Interviewer: The binder covers a leucine-rich helix near the target's N-terminus and a patch of strands and loops toward its other end. The target is Propeptide PepSY amd peptidase M4 from Comamonas, possibly just one domain: MRLRSSTLLLAATLSLSGWSAAPALARSAAEWLALTGAVQIGLTQAVEKAQAVVSGNAIDAELEEGKKGAAPYYAVTLVSPANEEIRLRVNASTGDAAVEKNKGRAEAKHVKRLADTRITLAQAVDAAVASLPGKPLEAQLDSDWGRTSYKVKLLRADQTVMKLRLDPVTGAVTGQEKD

The starting design is a helical minibinder of 94 residues: SEEEEKQAVLRLGRVIKSIGDGRPIEEAIRKAFEPLSPEERPYQMKLFIAAIEAVMEVREKKIASGSAFEFDRYKYEQLKRLRAASKKILRSLQ

What kind of evidence do we have?

Designer: All structures and binding effects here are computed predictions, with no experimental measurement behind them. Each round is compared with the parent sequence, the best design so far.

Interviewer: What does K46E do?

Designer: Binder Lys46, in helix 3, rests against target Met1. The ranking hardly moves, so the parent sequence stays. Glutamate keeps that contact, suggesting that charge matters little here.

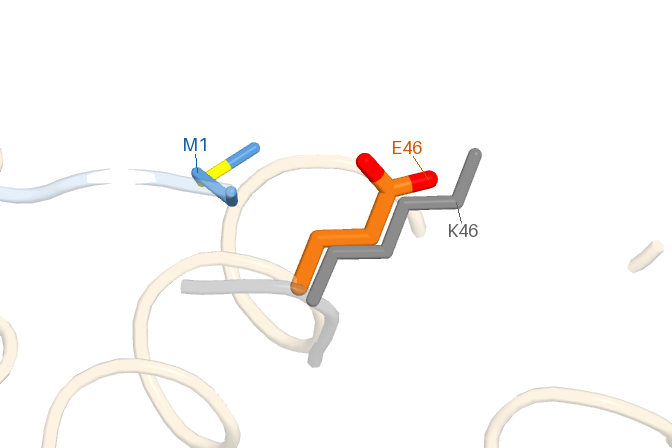
K46E beside target Met1, with the old side chain gray, the new one orange and target residues blue. Dashes in these pictures mark polar contacts in a single prediction; only those that persist from model to model count as bonds in the text.

Interviewer: And L79V, in helix 4?

Designer: Binder Leu79 touches target Trp145. The modelled interaction is about as strong as before, and leucine stays. The smaller valine still reaches the ring, which may be enough, although some contacts shift elsewhere.

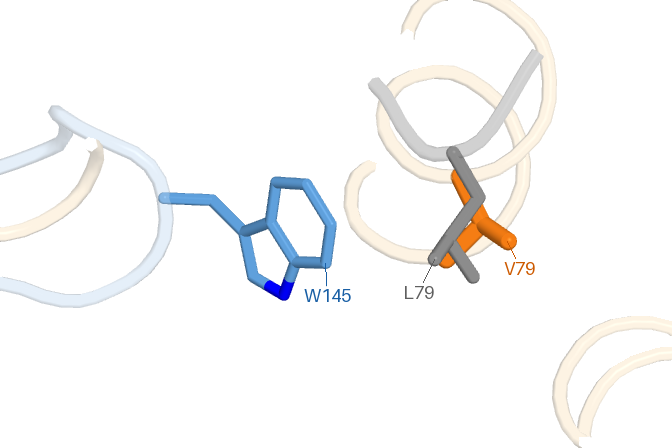
L79V beside target Trp145.

Interviewer: How does V9M+K46S fare?

Designer: Binder Val9, in helix 1, meets target Leu10, Ala11 and Trp19, while binder Lys46 meets target Met1. The pair ranks about level and is set aside. Methionine adds target Leu14, serine only grazes Met1, and some other contacts disappear, so gains and losses may cancel.

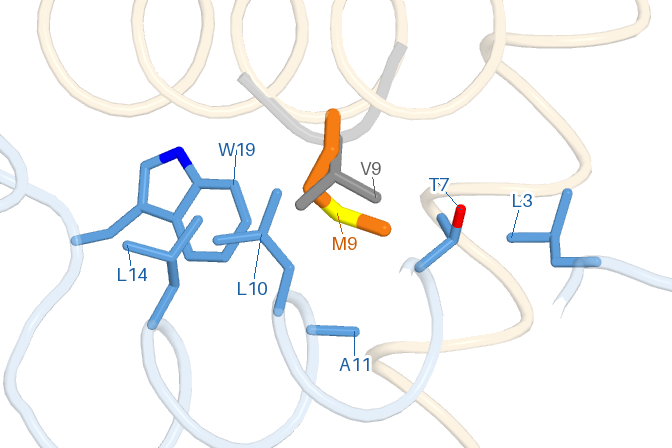
V9M among target Leu3, Thr7, Leu10, Ala11, Leu14 and Trp19.

Interviewer: What about V9I alone?

Designer: This replaces the same valine against target Leu10, Ala11 and Trp19. The ranking is essentially unchanged, and valine stays. Isoleucine keeps those partners and adds target Thr7, but extra hydrophobic bulk seems to offer little here.

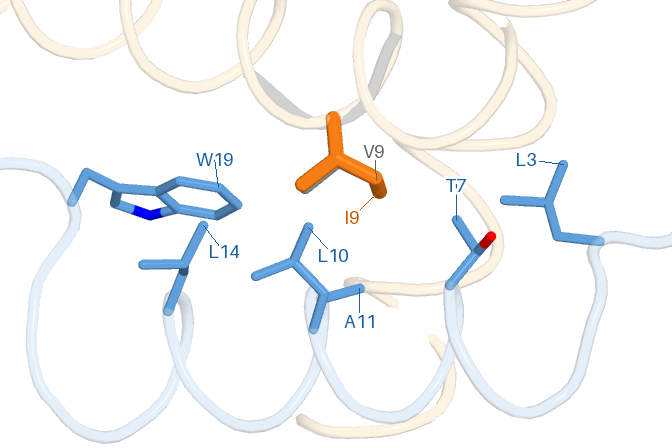
V9I among target Leu3, Thr7, Leu10, Ala11, Leu14 and Trp19.

Interviewer: What happens with R59Y?

Designer: Binder Arg59, in helix 3, hydrogen-bonds to the side chain and backbone of target Ser15 and forms a salt bridge with target Glu177. The modelled interaction gets stronger, making this the parent sequence. Tyrosine keeps the bond to Ser15's backbone and lies against that residue, while binder Lys75 settles onto target Trp145. Better packing may outweigh the loss of the salt bridge and other polar contacts.

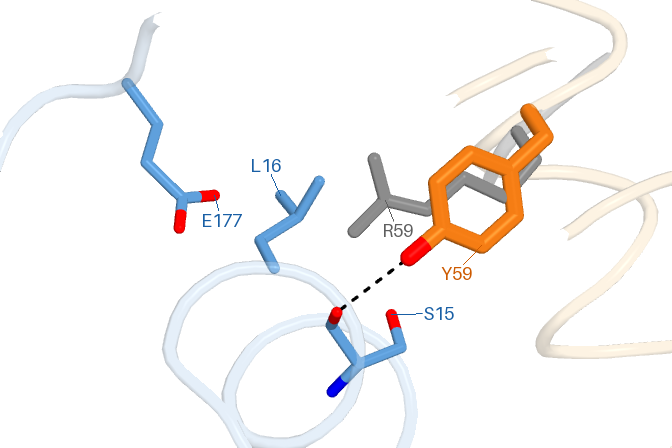
R59Y with target Ser15, Leu16 and Glu177.

Interviewer: And I16M, in helix 1?

Designer: Binder Ile16 touches target Trp19 and Trp145. The variant ranks lower and is dropped. Methionine touches both rings too, so the contacts don't explain it; perhaps its flexible chain costs more to hold still than branched isoleucine.

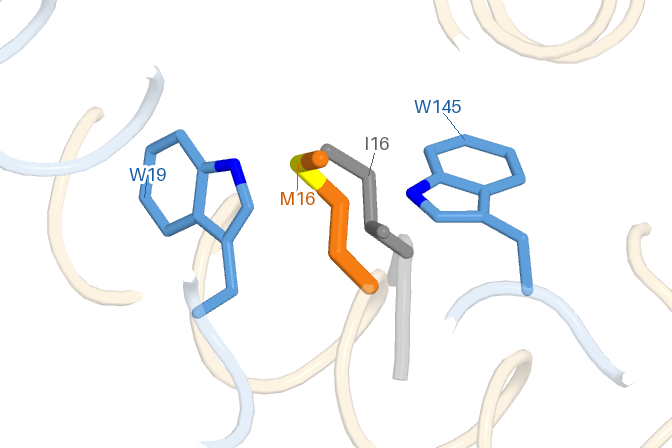
I16M with target Trp19 and Trp145.

Interviewer: What does F71W change?

Designer: Binder Phe71, in helix 4, nestles among target Asp144, Trp145, Arg147, Arg165 and Thr174, and its backbone hydrogen-bonds to that of Thr174. Tryptophan ranks about the same, so phenylalanine stays. The new residue keeps the backbone bond and both arginines, trading its other packing for target Ser149. Either flat ring can plausibly lie against those arginines.

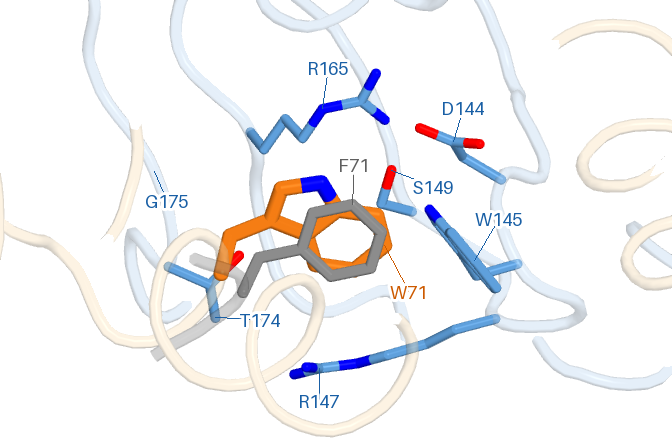
F71W among target Asp144, Trp145, Arg147, Ser149, Arg165, Thr174 and Gly175.

Interviewer: One helical turn along, what about K75I?

Designer: Binder Lys75 lies against target Trp145. This replacement ranks far lower and is discarded. No reliable bound arrangement emerges, so its contacts are unknown. Lysine's long, flexible chain and charged tip may suit the ring in a way isoleucine cannot.

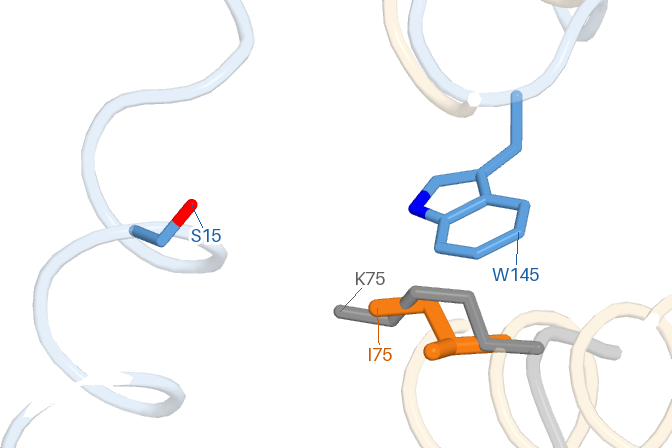
K75I with target Ser15 and Trp145.

Interviewer: How does Y59L+E77D compare?

Designer: Binder Tyr59 contacts target Ser15, whereas binder Glu77, in helix 4, has no consistent target partner. Together the replacements rank higher, and both enter the parent sequence. Neither new residue holds a steady contact with the target. Binder Glu70 gains packing against target Thr174, while binder Val9 and Leu12 lose target Trp19. The contacts leave the gain unexplained, and neither replacement can take the credit alone.

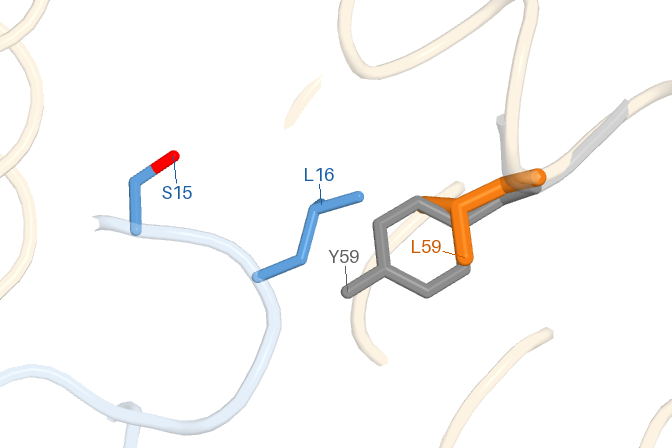
Y59L with target Ser15 and Leu16.

Interviewer: What comes of Q78F?

Designer: Binder Gln78, in helix 4, leans on target Trp145. With phenylalanine the modelled interaction gets stronger, and the replacement is carried forward. The partner is still Trp145, but an aromatic ring probably matches its broad, nonpolar surface better than a polar amide does.

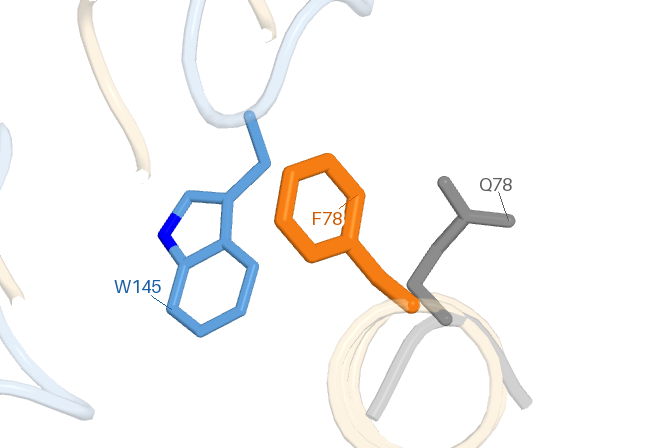
Q78F beside target Trp145.

Interviewer: And the round with K62Y+F69S?

Designer: Binder Lys62, in helix 3, only brushes target Gln176. Binder Phe69, in the loop before helix 4, spans target Val173, Thr174, Gly175 and Gln176. The modelled interaction gets much weaker, so the parent sequence stands. Tyrosine reaches target Leu16, but serine finds no lasting partner, and binder Glu70 loses its backbone bond and packing with Thr174. Removing a ring that braces this stretch is a plausible cause, though neither replacement is tried alone.

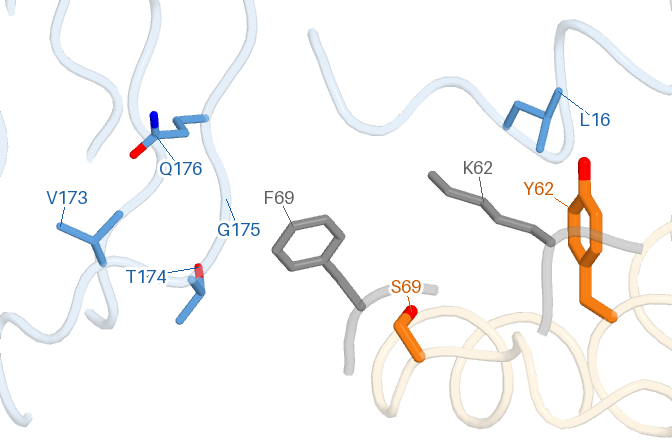
K62Y+F69S with target Leu16, Val173, Thr174, Gly175 and Gln176.

Interviewer: What does G20P do?

Designer: Binder Gly20, in helix 1, skims target Trp145 and Gly146. The modelled interaction becomes far weaker, and glycine stays. Proline presses against target Ser143, Asp144 and Gly146, while binder Phe71 loses Asp144. Proline may distort the helix or crowd the target loop, despite making new contacts.

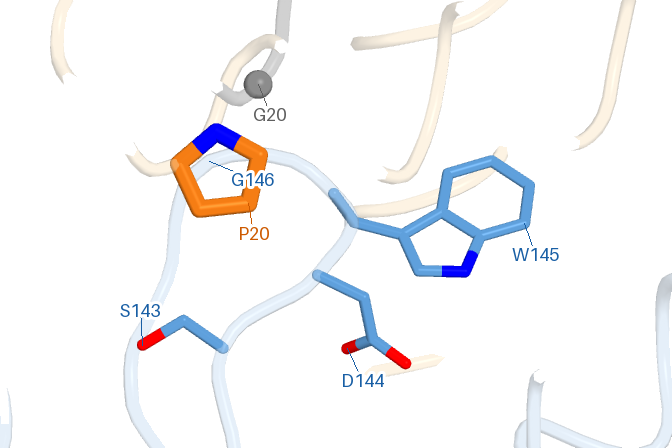
G20P with target Ser143, Asp144, Trp145 and Gly146.

Interviewer: What about F71P?

Designer: Binder Phe71 has its ring among target Asp144, Trp145, Arg147, Arg165 and Thr174, and its backbone bonded to Thr174. Proline ranks far lower and is not kept. It retains only packing against Thr174, and binder Glu70 loses its backbone bond too. New contacts elsewhere, including a salt bridge from binder Lys75 to target Asp144, apparently cannot compensate. Proline has neither an aromatic ring nor a backbone amide hydrogen, which likely explains why it differs so much from tryptophan.

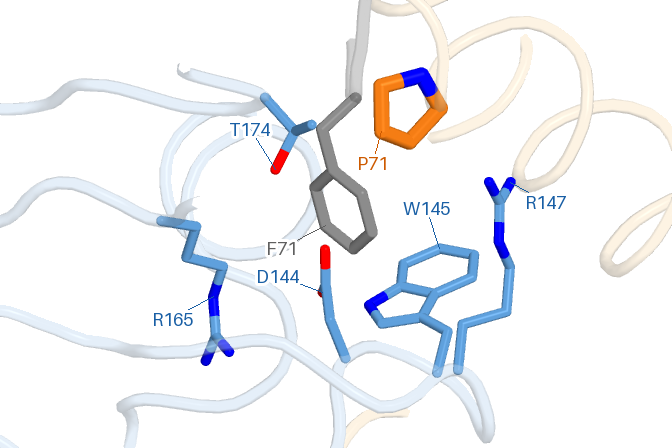
F71P among target Asp144, Trp145, Arg147, Arg165 and Thr174.

Interviewer: How does F69S+F71E fare?

Designer: The two binder phenylalanines cover target Val173 through Gln176 and the patch around target Arg147 and Arg165. The pair ranks far lower and is rejected. Glutamate forms a salt bridge with Arg165, but serine has no stable contact, and the backbone bonds to target Thr174 vanish. Charge pairing seems a poor substitute for ring packing and backbone pairing.

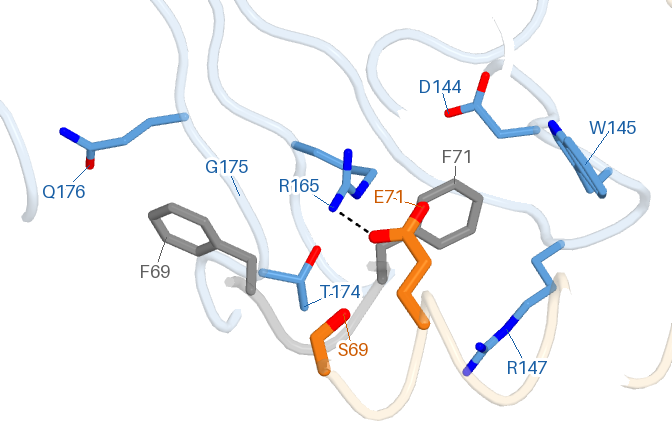
F69S+F71E with target Asp144, Trp145, Arg147, Arg165, Thr174, Gly175 and Gln176.

Interviewer: And G13L?

Designer: Binder Gly13, in helix 1, scarcely reaches target Leu14. The ranking holds about steady, leaving the parent sequence in place. Leucine touches target Ser15, suggesting there is room for a side chain but little reward.

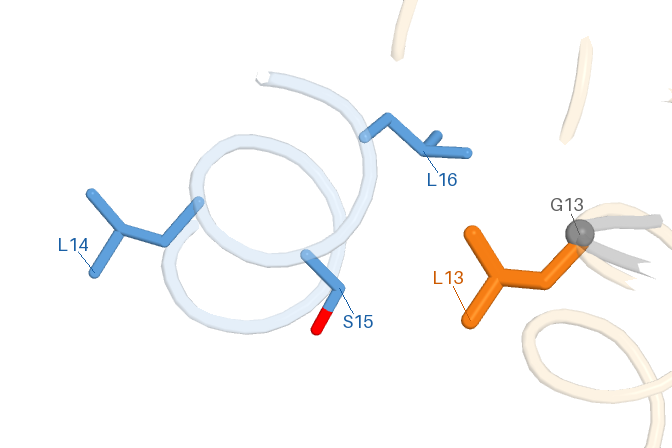
G13L with target Leu14, Ser15 and Leu16.

Interviewer: Which design is best overall?

Designer: The one carrying R59L+E77D+Q78F relative to the start. It ranks far higher than the starting design, and its interface is predicted with confidence: SEEEEKQAVLRLGRVIKSIGDGRPIEEAIRKAFEPLSPEERPYQMKLFIAAIEAVMEVLEKKIASGSAFEFDRYKYDFLKRLRAASKKILRSLQ

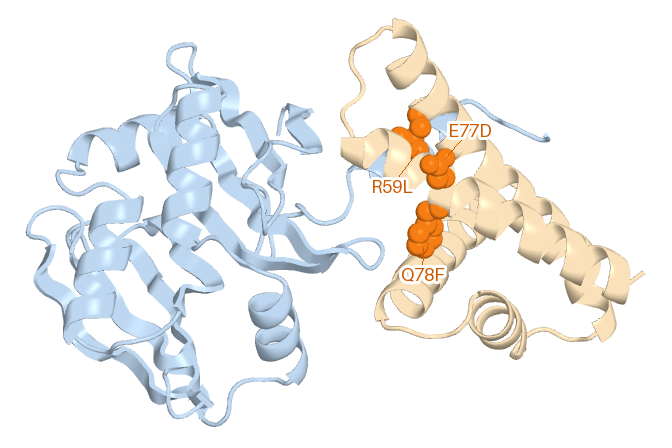
The whole final complex, with the target pale blue, the binder pale orange and side chains that differ from the start as orange spheres.

Interviewer: What does this target want from a binder?

Designer: The predictions favor surrounding target Trp145 with a branched isoleucine at binder position 16, a long lysine at 75 and a phenylalanine at 78, supported by binder Tyr74 and a hydrophobic residue at 79. They also favor aromatic rings at binder positions 69 and 71, with the backbones of 70 and 71 bonded to target Thr174 and binder Glu70 paired with target Arg147.

Along the target helix, modest hydrophobic side chains such as binder Val9, Val55 and Val58 appear sufficient, and binder position 59 needs no salt bridge. The predictions argue against proline at 20 or 71, methionine at 16, isoleucine at 75, and combinations that trade the rings at 69 and 71 for polar side chains.